Biochemist: The target is a helix-hairpin-helix DNA-binding motif class 1 domain-containing protein from Lampropedia, possibly a single domain of it: MLKKLSALLLLWASMTAALAVDANQASAQELTQIKGIGEATAERIIEEREKAAFADWEDFIERVKGVGEKKAKSLSDAGLTVGGQSLEGPATGN

The starting design is an antibody Fv: VH: EVQLQQSGPELVKPGASVKISCKASGYDDDDASDNWVKQSPEKSLEWIGEMGLYFGRTTYNQNFKAKATLTVDQSSSTAYMQLKSLTSEDSAVYYCARLFVGYDEEYPYEVVVWGTGTTVTVSS VL: DIQMTQSPASLSASVGATVTITCRTSENIKNDLAWYQQRQGKSPQLLVYAASLLEDGVPSRFSGSGSGTQYSLKINSLQSEDVARYYCQHLYKKPRTFGGGTQLEIK

Structure prediction before any mutation:
Amino acid sequence: MLKKLSALLLLWASMTAALAVDANQASAQELTQIKGIGEATAERIIEEREKAAFADWEDFIERVKGVGEKKAKSLSDAGLTVGGQSLEGPATGN
Amino acid sequence: EVQLQQSGPELVKPGASVKISCKASGYDDDDASDNWVKQSPEKSLEWIGEMGLYFGRTTYNQNFKAKATLTVDQSSSTAYMQLKSLTSEDSAVYYCARLFVGYDEEYPYEVVVWGTGTTVTVSS
Amino acid sequence: DIQMTQSPASLSASVGATVTITCRTSENIKNDLAWYQQRQGKSPQLLVYAASLLEDGVPSRFSGSGSGTQYSLKINSLQSEDVARYYCQHLYKKPRTFGGGTQLEIK
Repeated sequence: MLKKLSALLLLWASMTAALAVDANQASAQELTQIKGIGEATAERIIEEREKAAFADWEDFIERVKGVGEKKAKSLSDAGLTVGGQSLEGPATGN
Repeated sequence: EVQLQQSGPELVKPGASVKISCKASGYDDDDASDNWVKQSPEKSLEWIGEMGLYFGRTTYNQNFKAKATLTVDQSSSTAYMQLKSLTSEDSAVYYCARLFVGYDEEYPYEVVVWGTGTTVTVSS
Repeated sequence: DIQMTQSPASLSASVGATVTITCRTSENIKNDLAWYQQRQGKSPQLLVYAASLLEDGVPSRFSGSGSGTQYSLKINSLQSEDVARYYCQHLYKKPRTFGGGTQLEIK
């Protein structure tokens, strides 16, 4: 029982980690699971990263049309990362 | 319905600095940035730079990096551009313009609202 | 920087005519183009955004078209109040460059 539970928890942790969505790595399908990203936005993200990986959130905001600073914060809050980093907002956690 | 009211005309001597204000009125909770534009006496338009309204990030046209500094006072909803080391080549009308980022999944778009303009005259 | 070549530099036409102003870009800007009207002594005002979408309150005799590297502003049934200077601007990347402008007059 304990070894089987440990293996199941590792599979859950692996599946949870696979649900963390990075703009430089994620598939179009994974990107669209982020609230606020549809198929067309996912295609634009992939098109831009194929030119060059996103260096940071500033680069992402600059190159991905339809995504301003406020939208970018919303996407980061929904689980999107750029280079493994969440977007740091002007309001600290209250 | 956002309106951008700019400060009045400036008459200054070479080598001086000037600080232009751009006060926003009207409701605006959209994703936006304040842009600054120079209009020469010959009527050409040059983009100077922008400041994002959410994080305050600035981006400058390389031609203006040594000339212009963008700041904001969020408590008064007022953007500023400082121009330093003025020469006669800096005599122009300067505009602030608010660029709104509209999200549309298929066709993202930007719309622009212009300020009232500020004439800067640099005379010896 | 993306070069914006606007033509003609000046244009004179009769009331009721149809006129076209063009803007060519040095690279594909994917319809991320605005058209502005600037009347004498006034600030520019948005006419068209996203190359073809008409700003609210702009008369339907104005229209924008084009794609890729070539864009046009058309004014049907020209009116005397259309005397102004017109500019294109791309919003595709930074710097957000402008065309050289077109001065429109009524003959």

How does it sit?

Structural biologist: The structures and binding effects here are all computed, not measured. Numbering is sequential along each chain; HC and LC mark the antibody's heavy and light chains, and unprefixed residues are the target's.

HC Asp31 hydrogen-bonds to the backbone from Gly68 to Lys71, and HC Glu105 from Gly38 to Thr41. Both stretches begin helices, where exposed amide groups welcome a carboxylate. HC Tyr54 and HC Phe55 lie against Glu69, while HC Glu110 and LC Asp32 form salt bridges with Lys65.

Biochemist: What happens to binding with HC p.Tyr54Gln and LC p.Tyr92Leu?

Structural biologist: Predicted binding deteriorates, so the start remains the running best. In CDR-H2, glutamine holds Glu69 but loses the ring's packing on Lys70, Lys73 and Pro90. In CDR-L3, LC Leu92 and its neighbour LC Leu91 lack the earlier backbone hydrogen bonds to Lys65. Either change could be responsible.

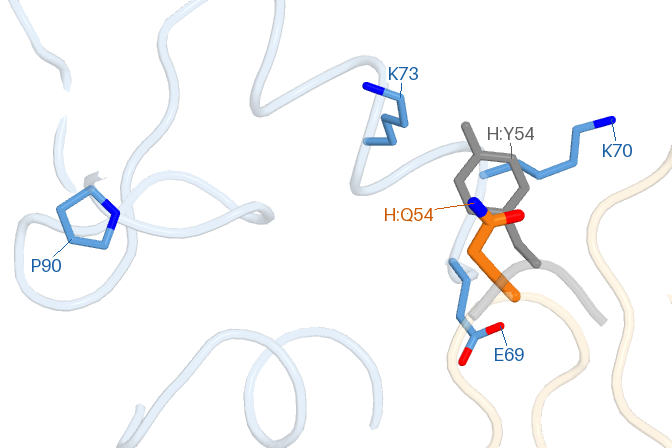
HC p.Tyr54Gln beside Glu69, Lys70, Lys73 and Pro90, with the old side chain gray, the new orange and target residues blue. These views use one predicted model apiece and draw its polar contacts as dashes; the text follows the consensus of the predictions, so the two can differ.

Biochemist: With LC p.Lys30Leu, is binding tightened or loosened?

Structural biologist: Loosened, by the look of the prediction. This CDR-L1 lysine pairs with Glu47, whereas leucine finds no lasting partner. That salt bridge apparently outweighs any repulsion from nearby Lys51.

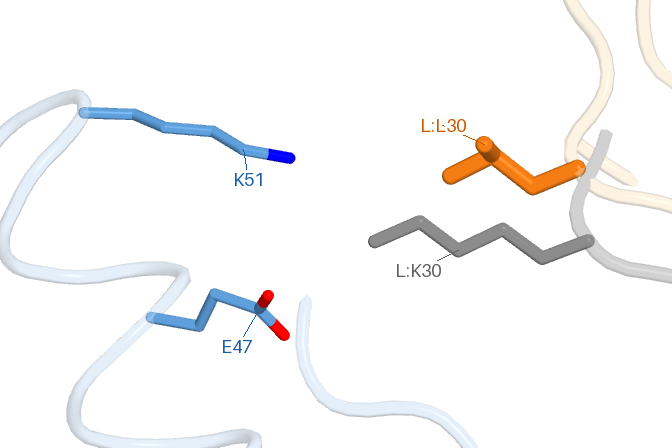
LC p.Lys30Leu with Glu47 and Lys51.

Biochemist: HC p.Thr58His with HC p.Glu110Ser: good idea or bad?

Structural biologist: Bad; expected affinity drops sharply, and the antibody cannot be placed reliably. HC Thr58 only grazes Glu58, while HC Glu110 in CDR-H3 pairs with Lys65. Losing that charge is a plausible cause, though untested alone.

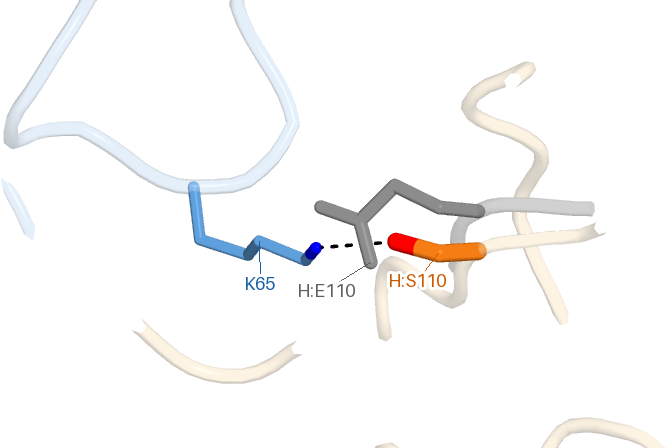
HC p.Glu110Ser with Lys65.

Biochemist: What about HC p.Gly52Asp, HC p.Pro108Arg and LC p.Lys94Gly?

Structural biologist: Binding probably deteriorates greatly, with no trustworthy model of the complex. HC Pro108 rests against Arg44, Lys65 and Gly66, an unwelcoming spot for another positive charge. Aspartate at HC 52 could repel Glu69, and LC 94 gives up a glancing contact with Glu62. These effects cannot be separated.

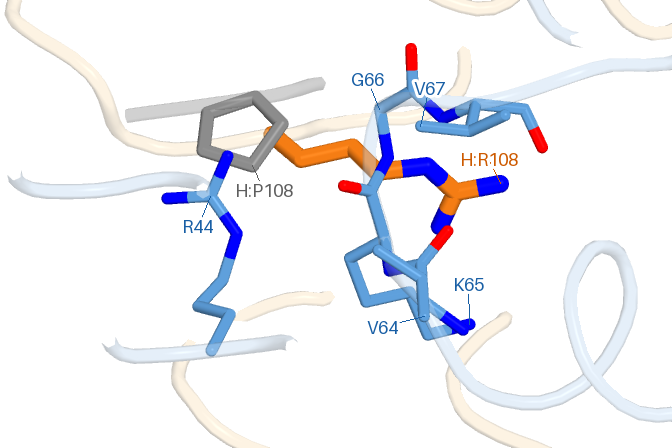
HC p.Pro108Arg, overlaid on the earlier pose, with Arg44, Lys65 and Gly66.

Biochemist: Does HC p.Tyr103Arg tighten or loosen binding?

Structural biologist: It tightens predicted binding and becomes the running best. The CDR-H3 tyrosine hydrogen-bonds to Gly36 and Thr41 and leans on Lys71; arginine makes no persistent contact, so local interactions don't explain the gain. Elsewhere, HC Arg57 gains a backbone hydrogen bond to Glu69 and LC Lys94 pairs with Glu62, although LC Tyr92 releases Lys65. The antibody may settle differently.

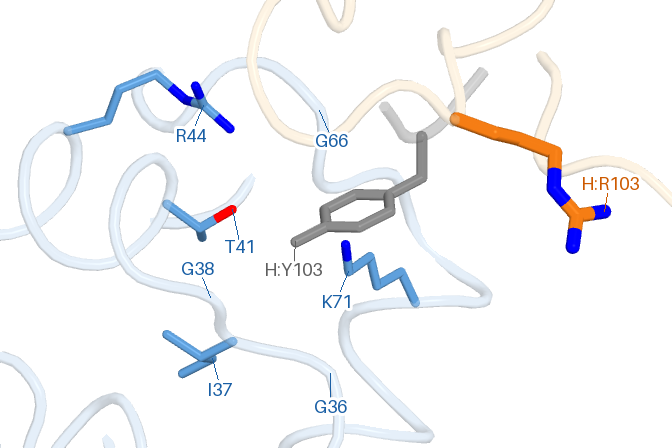
HC p.Tyr103Arg with Gly36, Thr41 and Lys71.

Biochemist: Are HC p.Asp31Glu and LC p.Asp32Ser a good idea?

Structural biologist: No, computed affinity falls steeply. The longer CDR-H1 acid still reaches the backbone of Gly68, Lys70 and Lys71 but misses Glu69. Serine in CDR-L1 replaces a salt bridge to Lys65 with scant contact. Both may contribute.

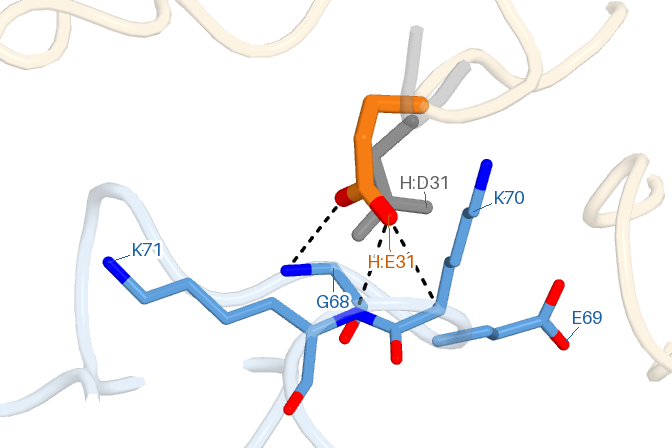
HC p.Asp31Glu with Gly68, Glu69, Lys70 and Lys71.

Biochemist: What happens with HC p.Glu105Met and HC p.Glu110Asp?

Structural biologist: Binding probably deteriorates. HC Asp110 preserves the Lys65 salt bridge, but methionine abandons the hydrogen bonds to Gly38, Ala40, Thr41 and Arg44. Having no carboxylate to cap that helix, it is the likelier culprit. HC Arg57 also loses a salt bridge with Glu69.

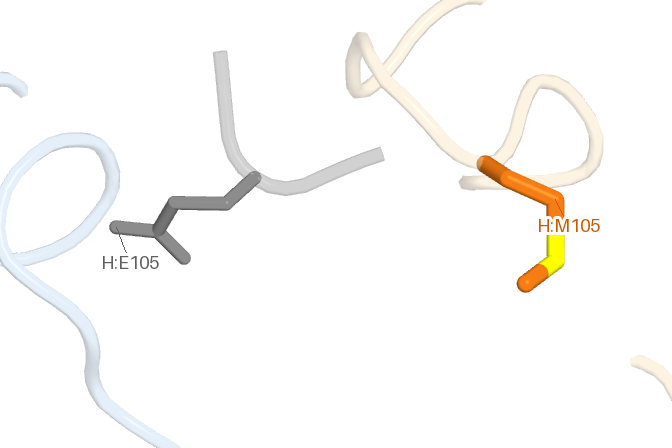
HC p.Glu105Met, with the old binder overlaid on the new pose and no target residue near enough to draw.

Biochemist: With HC p.Phe55Leu and LC p.Asp32Tyr, tightened or loosened?

Structural biologist: Tightened, in the model, and both join the running best. Leucine loses Lys73 but still fits against Glu69, Leu87, Gly89 and Pro90, so this patch seems not to need a ring. Tyrosine trades the Lys65 salt bridge for packing, which suits lysine's long hydrocarbon stem. Backbone hydrogen bonds also form from HC Gly56 to Glu69 and LC Tyr92 to Lys65, and HC Glu106 touches Ala40. Neither change can take sole credit.

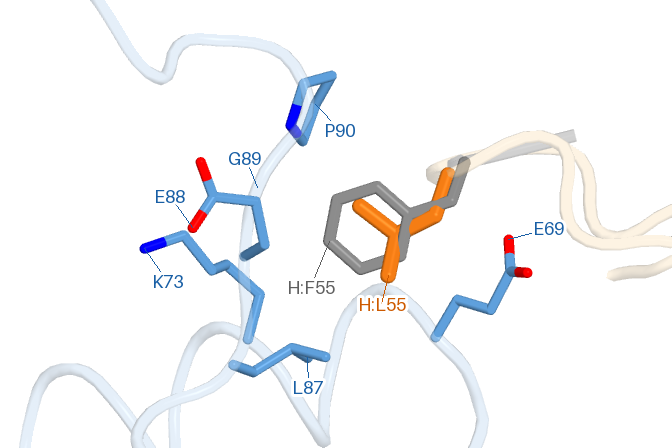
HC p.Phe55Leu with Glu69, Lys73, Leu87, Gly89 and Pro90.

Biochemist: HC p.Arg57Ser, HC p.Arg103Asp and LC p.Lys93Arg: good idea or bad?

Structural biologist: Good; predicted affinity rises, and all three enter the running best. HC Ser57 leaves Glu58 but bonds to Glu69 through its hydroxyl as well as its backbone. At LC 93, where lysine hardly meets Lys65, arginine pairs with Glu48 and lies against Glu62 and Arg63, despite nearby Lys51 and Lys65. HC 103 stays unengaged, and HC Glu106 leaves Ala40. The new polar contacts may explain the gain.

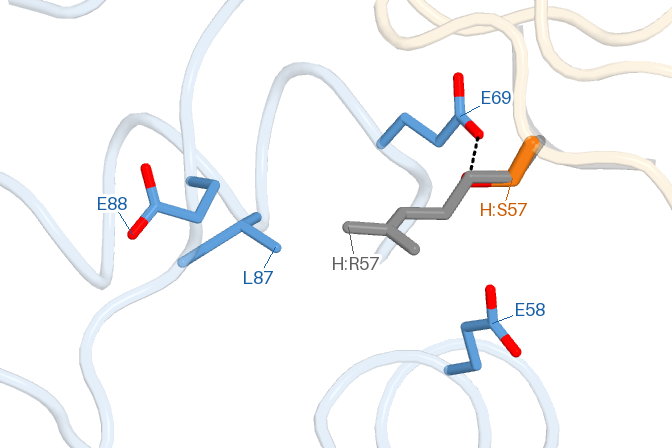
HC p.Arg57Ser with Glu58 and Glu69.

Biochemist: What happens with HC p.Asp31Glu and LC p.Tyr92Asn?

Structural biologist: Binding probably deteriorates. Both retain their hydrogen bonds, to the Gly68–Lys71 backbone and Lys65 respectively. However, LC Arg93 loses Glu48, and LC Lys30 switches to it from Glu47. That rearrangement may be the cost, though glutamate at HC 31 features in an earlier setback too.

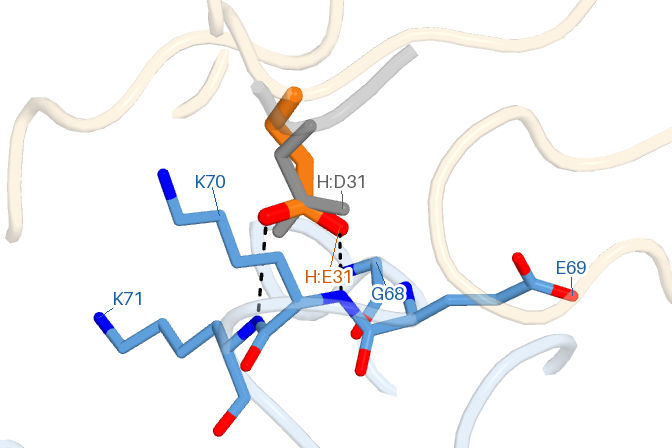
HC p.Asp31Glu with Gly68, Glu69, Lys70 and Lys71.

Biochemist: Do HC p.Gly52Tyr, HC p.Leu55His and LC p.Tyr32Trp tighten or loosen it?

Structural biologist: They loosen predicted binding greatly, leaving the pose uncertain. Tyrosine may crowd Glu69 where glycine just brushes it, histidine brings polarity to the Leu87–Pro90 patch, and tryptophan adds bulk against Lys65. Any could be at fault.

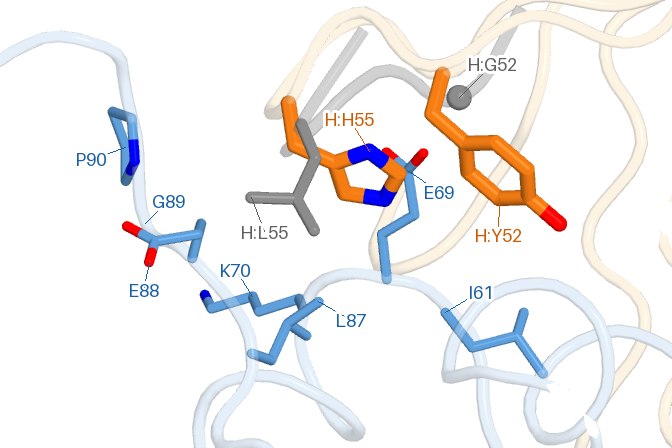
HC p.Leu55His and HC p.Gly52Tyr, overlaid on the earlier pose, with Glu69, Leu87 and Pro90.

Biochemist: HC p.Val101Ile with HC p.Glu105Asp: good idea or bad?

Structural biologist: Neither, really. Expected binding holds steady, and the running best stands. Aspartate reproduces glutamate's hydrogen bonds from Gly38 to Thr41, suggesting the carboxylate matters more than its reach. Isoleucine keeps valine's contact with Gly66 but not Gly68.

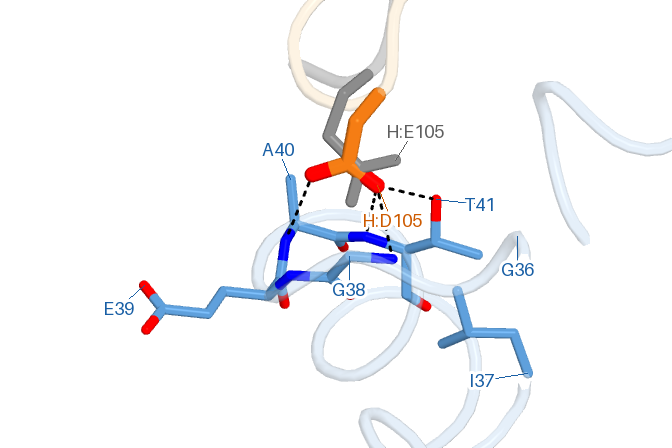
HC p.Glu105Asp with Gly38, Glu39, Ala40 and Thr41.

Biochemist: What happens with HC p.Asp30Ser and HC p.Gly102Ser?

Structural biologist: Binding probably stays level, so neither is kept. Before and after, HC 30 has no regular partner and HC 102 only skims Gly66. A new salt bridge between HC Asp103 and Lys71 brings no evident benefit.

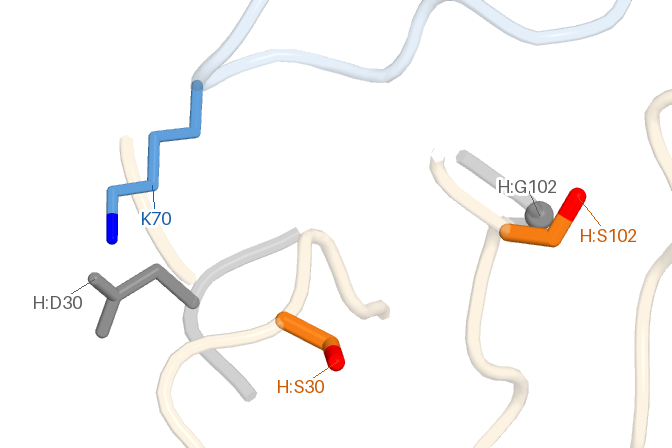
HC p.Gly102Ser and HC p.Asp30Ser with Lys70.

Biochemist: With HC p.Tyr54Phe and HC p.Pro108Asn, tightened or loosened?

Structural biologist: Loosened, the prediction suggests. Phenylalanine retains tyrosine's contacts and adds Pro90 and Thr92. Asparagine hydrogen-bonds to the Lys65 backbone but loses proline's packing on Arg44, while HC Glu105 lets go of Glu39 and Arg44. Proline may brace CDR-H3, though it is never changed alone.

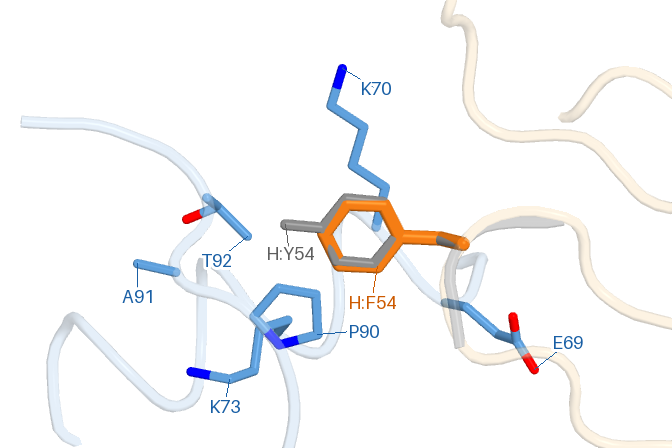
HC p.Tyr54Phe with Glu69, Lys70, Lys73, Pro90 and Thr92.

Biochemist: Are HC p.Ala32Ser, HC p.Gly102Ser and HC p.Glu105Asp a good idea?

Structural biologist: They make little difference to modelled affinity and are not kept. Like the residues they replace, the serines make little or no contact. Aspartate still caps the helix, though it misses Glu39. Added contacts elsewhere, including HC Asp103 with Lys71, yield no net gain.

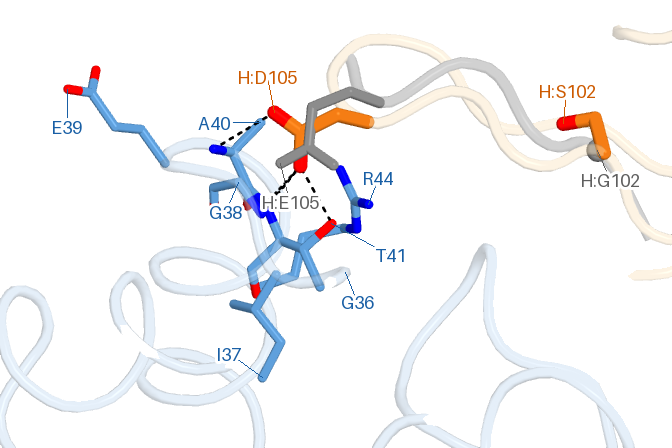
HC p.Glu105Asp and HC p.Gly102Ser with Gly38, Ala40, Thr41 and Arg44.

Biochemist: Which design is best overall?

Structural biologist: The one with HC Leu55, HC Ser57, HC Asp103, LC Tyr32 and LC Arg93. It has a confidently modelled interface and is predicted to bind far better than the start: VH: EVQLQQSGPELVKPGASVKISCKASGYDDDDASDNWVKQSPEKSLEWIGEMGLYLGSTTYNQNFKAKATLTVDQSSSTAYMQLKSLTSEDSAVYYCARLFVGDDEEYPYEVVVWGTGTTVTVSS VL: DIQMTQSPASLSASVGATVTITCRTSENIKNYLAWYQQRQGKSPQLLVYAASLLEDGVPSRFSGSGSGTQYSLKINSLQSEDVARYYCQHLYRKPRTFGGGTQLEIK

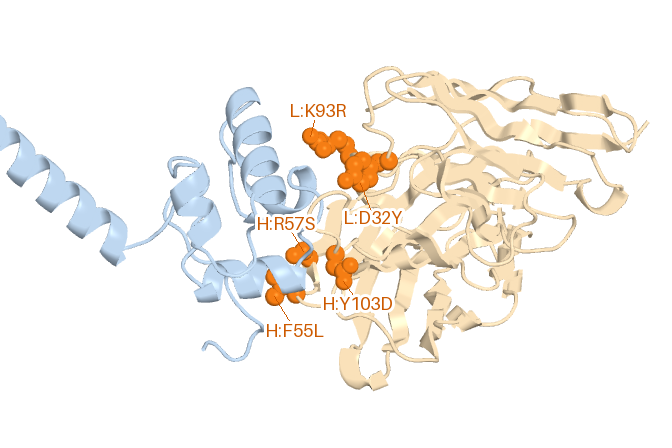
The final complex, with the target pale blue, the binder pale orange and side chains differing from the start as orange spheres.

Biochemist: What does this target want from a binder?

Structural biologist: The predictions favor a carboxylate at each of the two helix starts: aspartate at HC 31, and either acid at HC 105. Around Glu69 they favor an aromatic ring at HC 54, leucine at HC 55 and serine at HC 57. Lys65 suits an acid at HC 110, tyrosines at LC 32 and LC 92, and proline at HC 108. Positive charges at LC 30 and LC 93 meet Glu47 and Glu48.

Avoid stripping the charge from LC 30 and, less certainly because those changes come in combination, removing the anchoring acids, lengthening HC Asp31, enlarging HC Gly52 or replacing HC Pro108.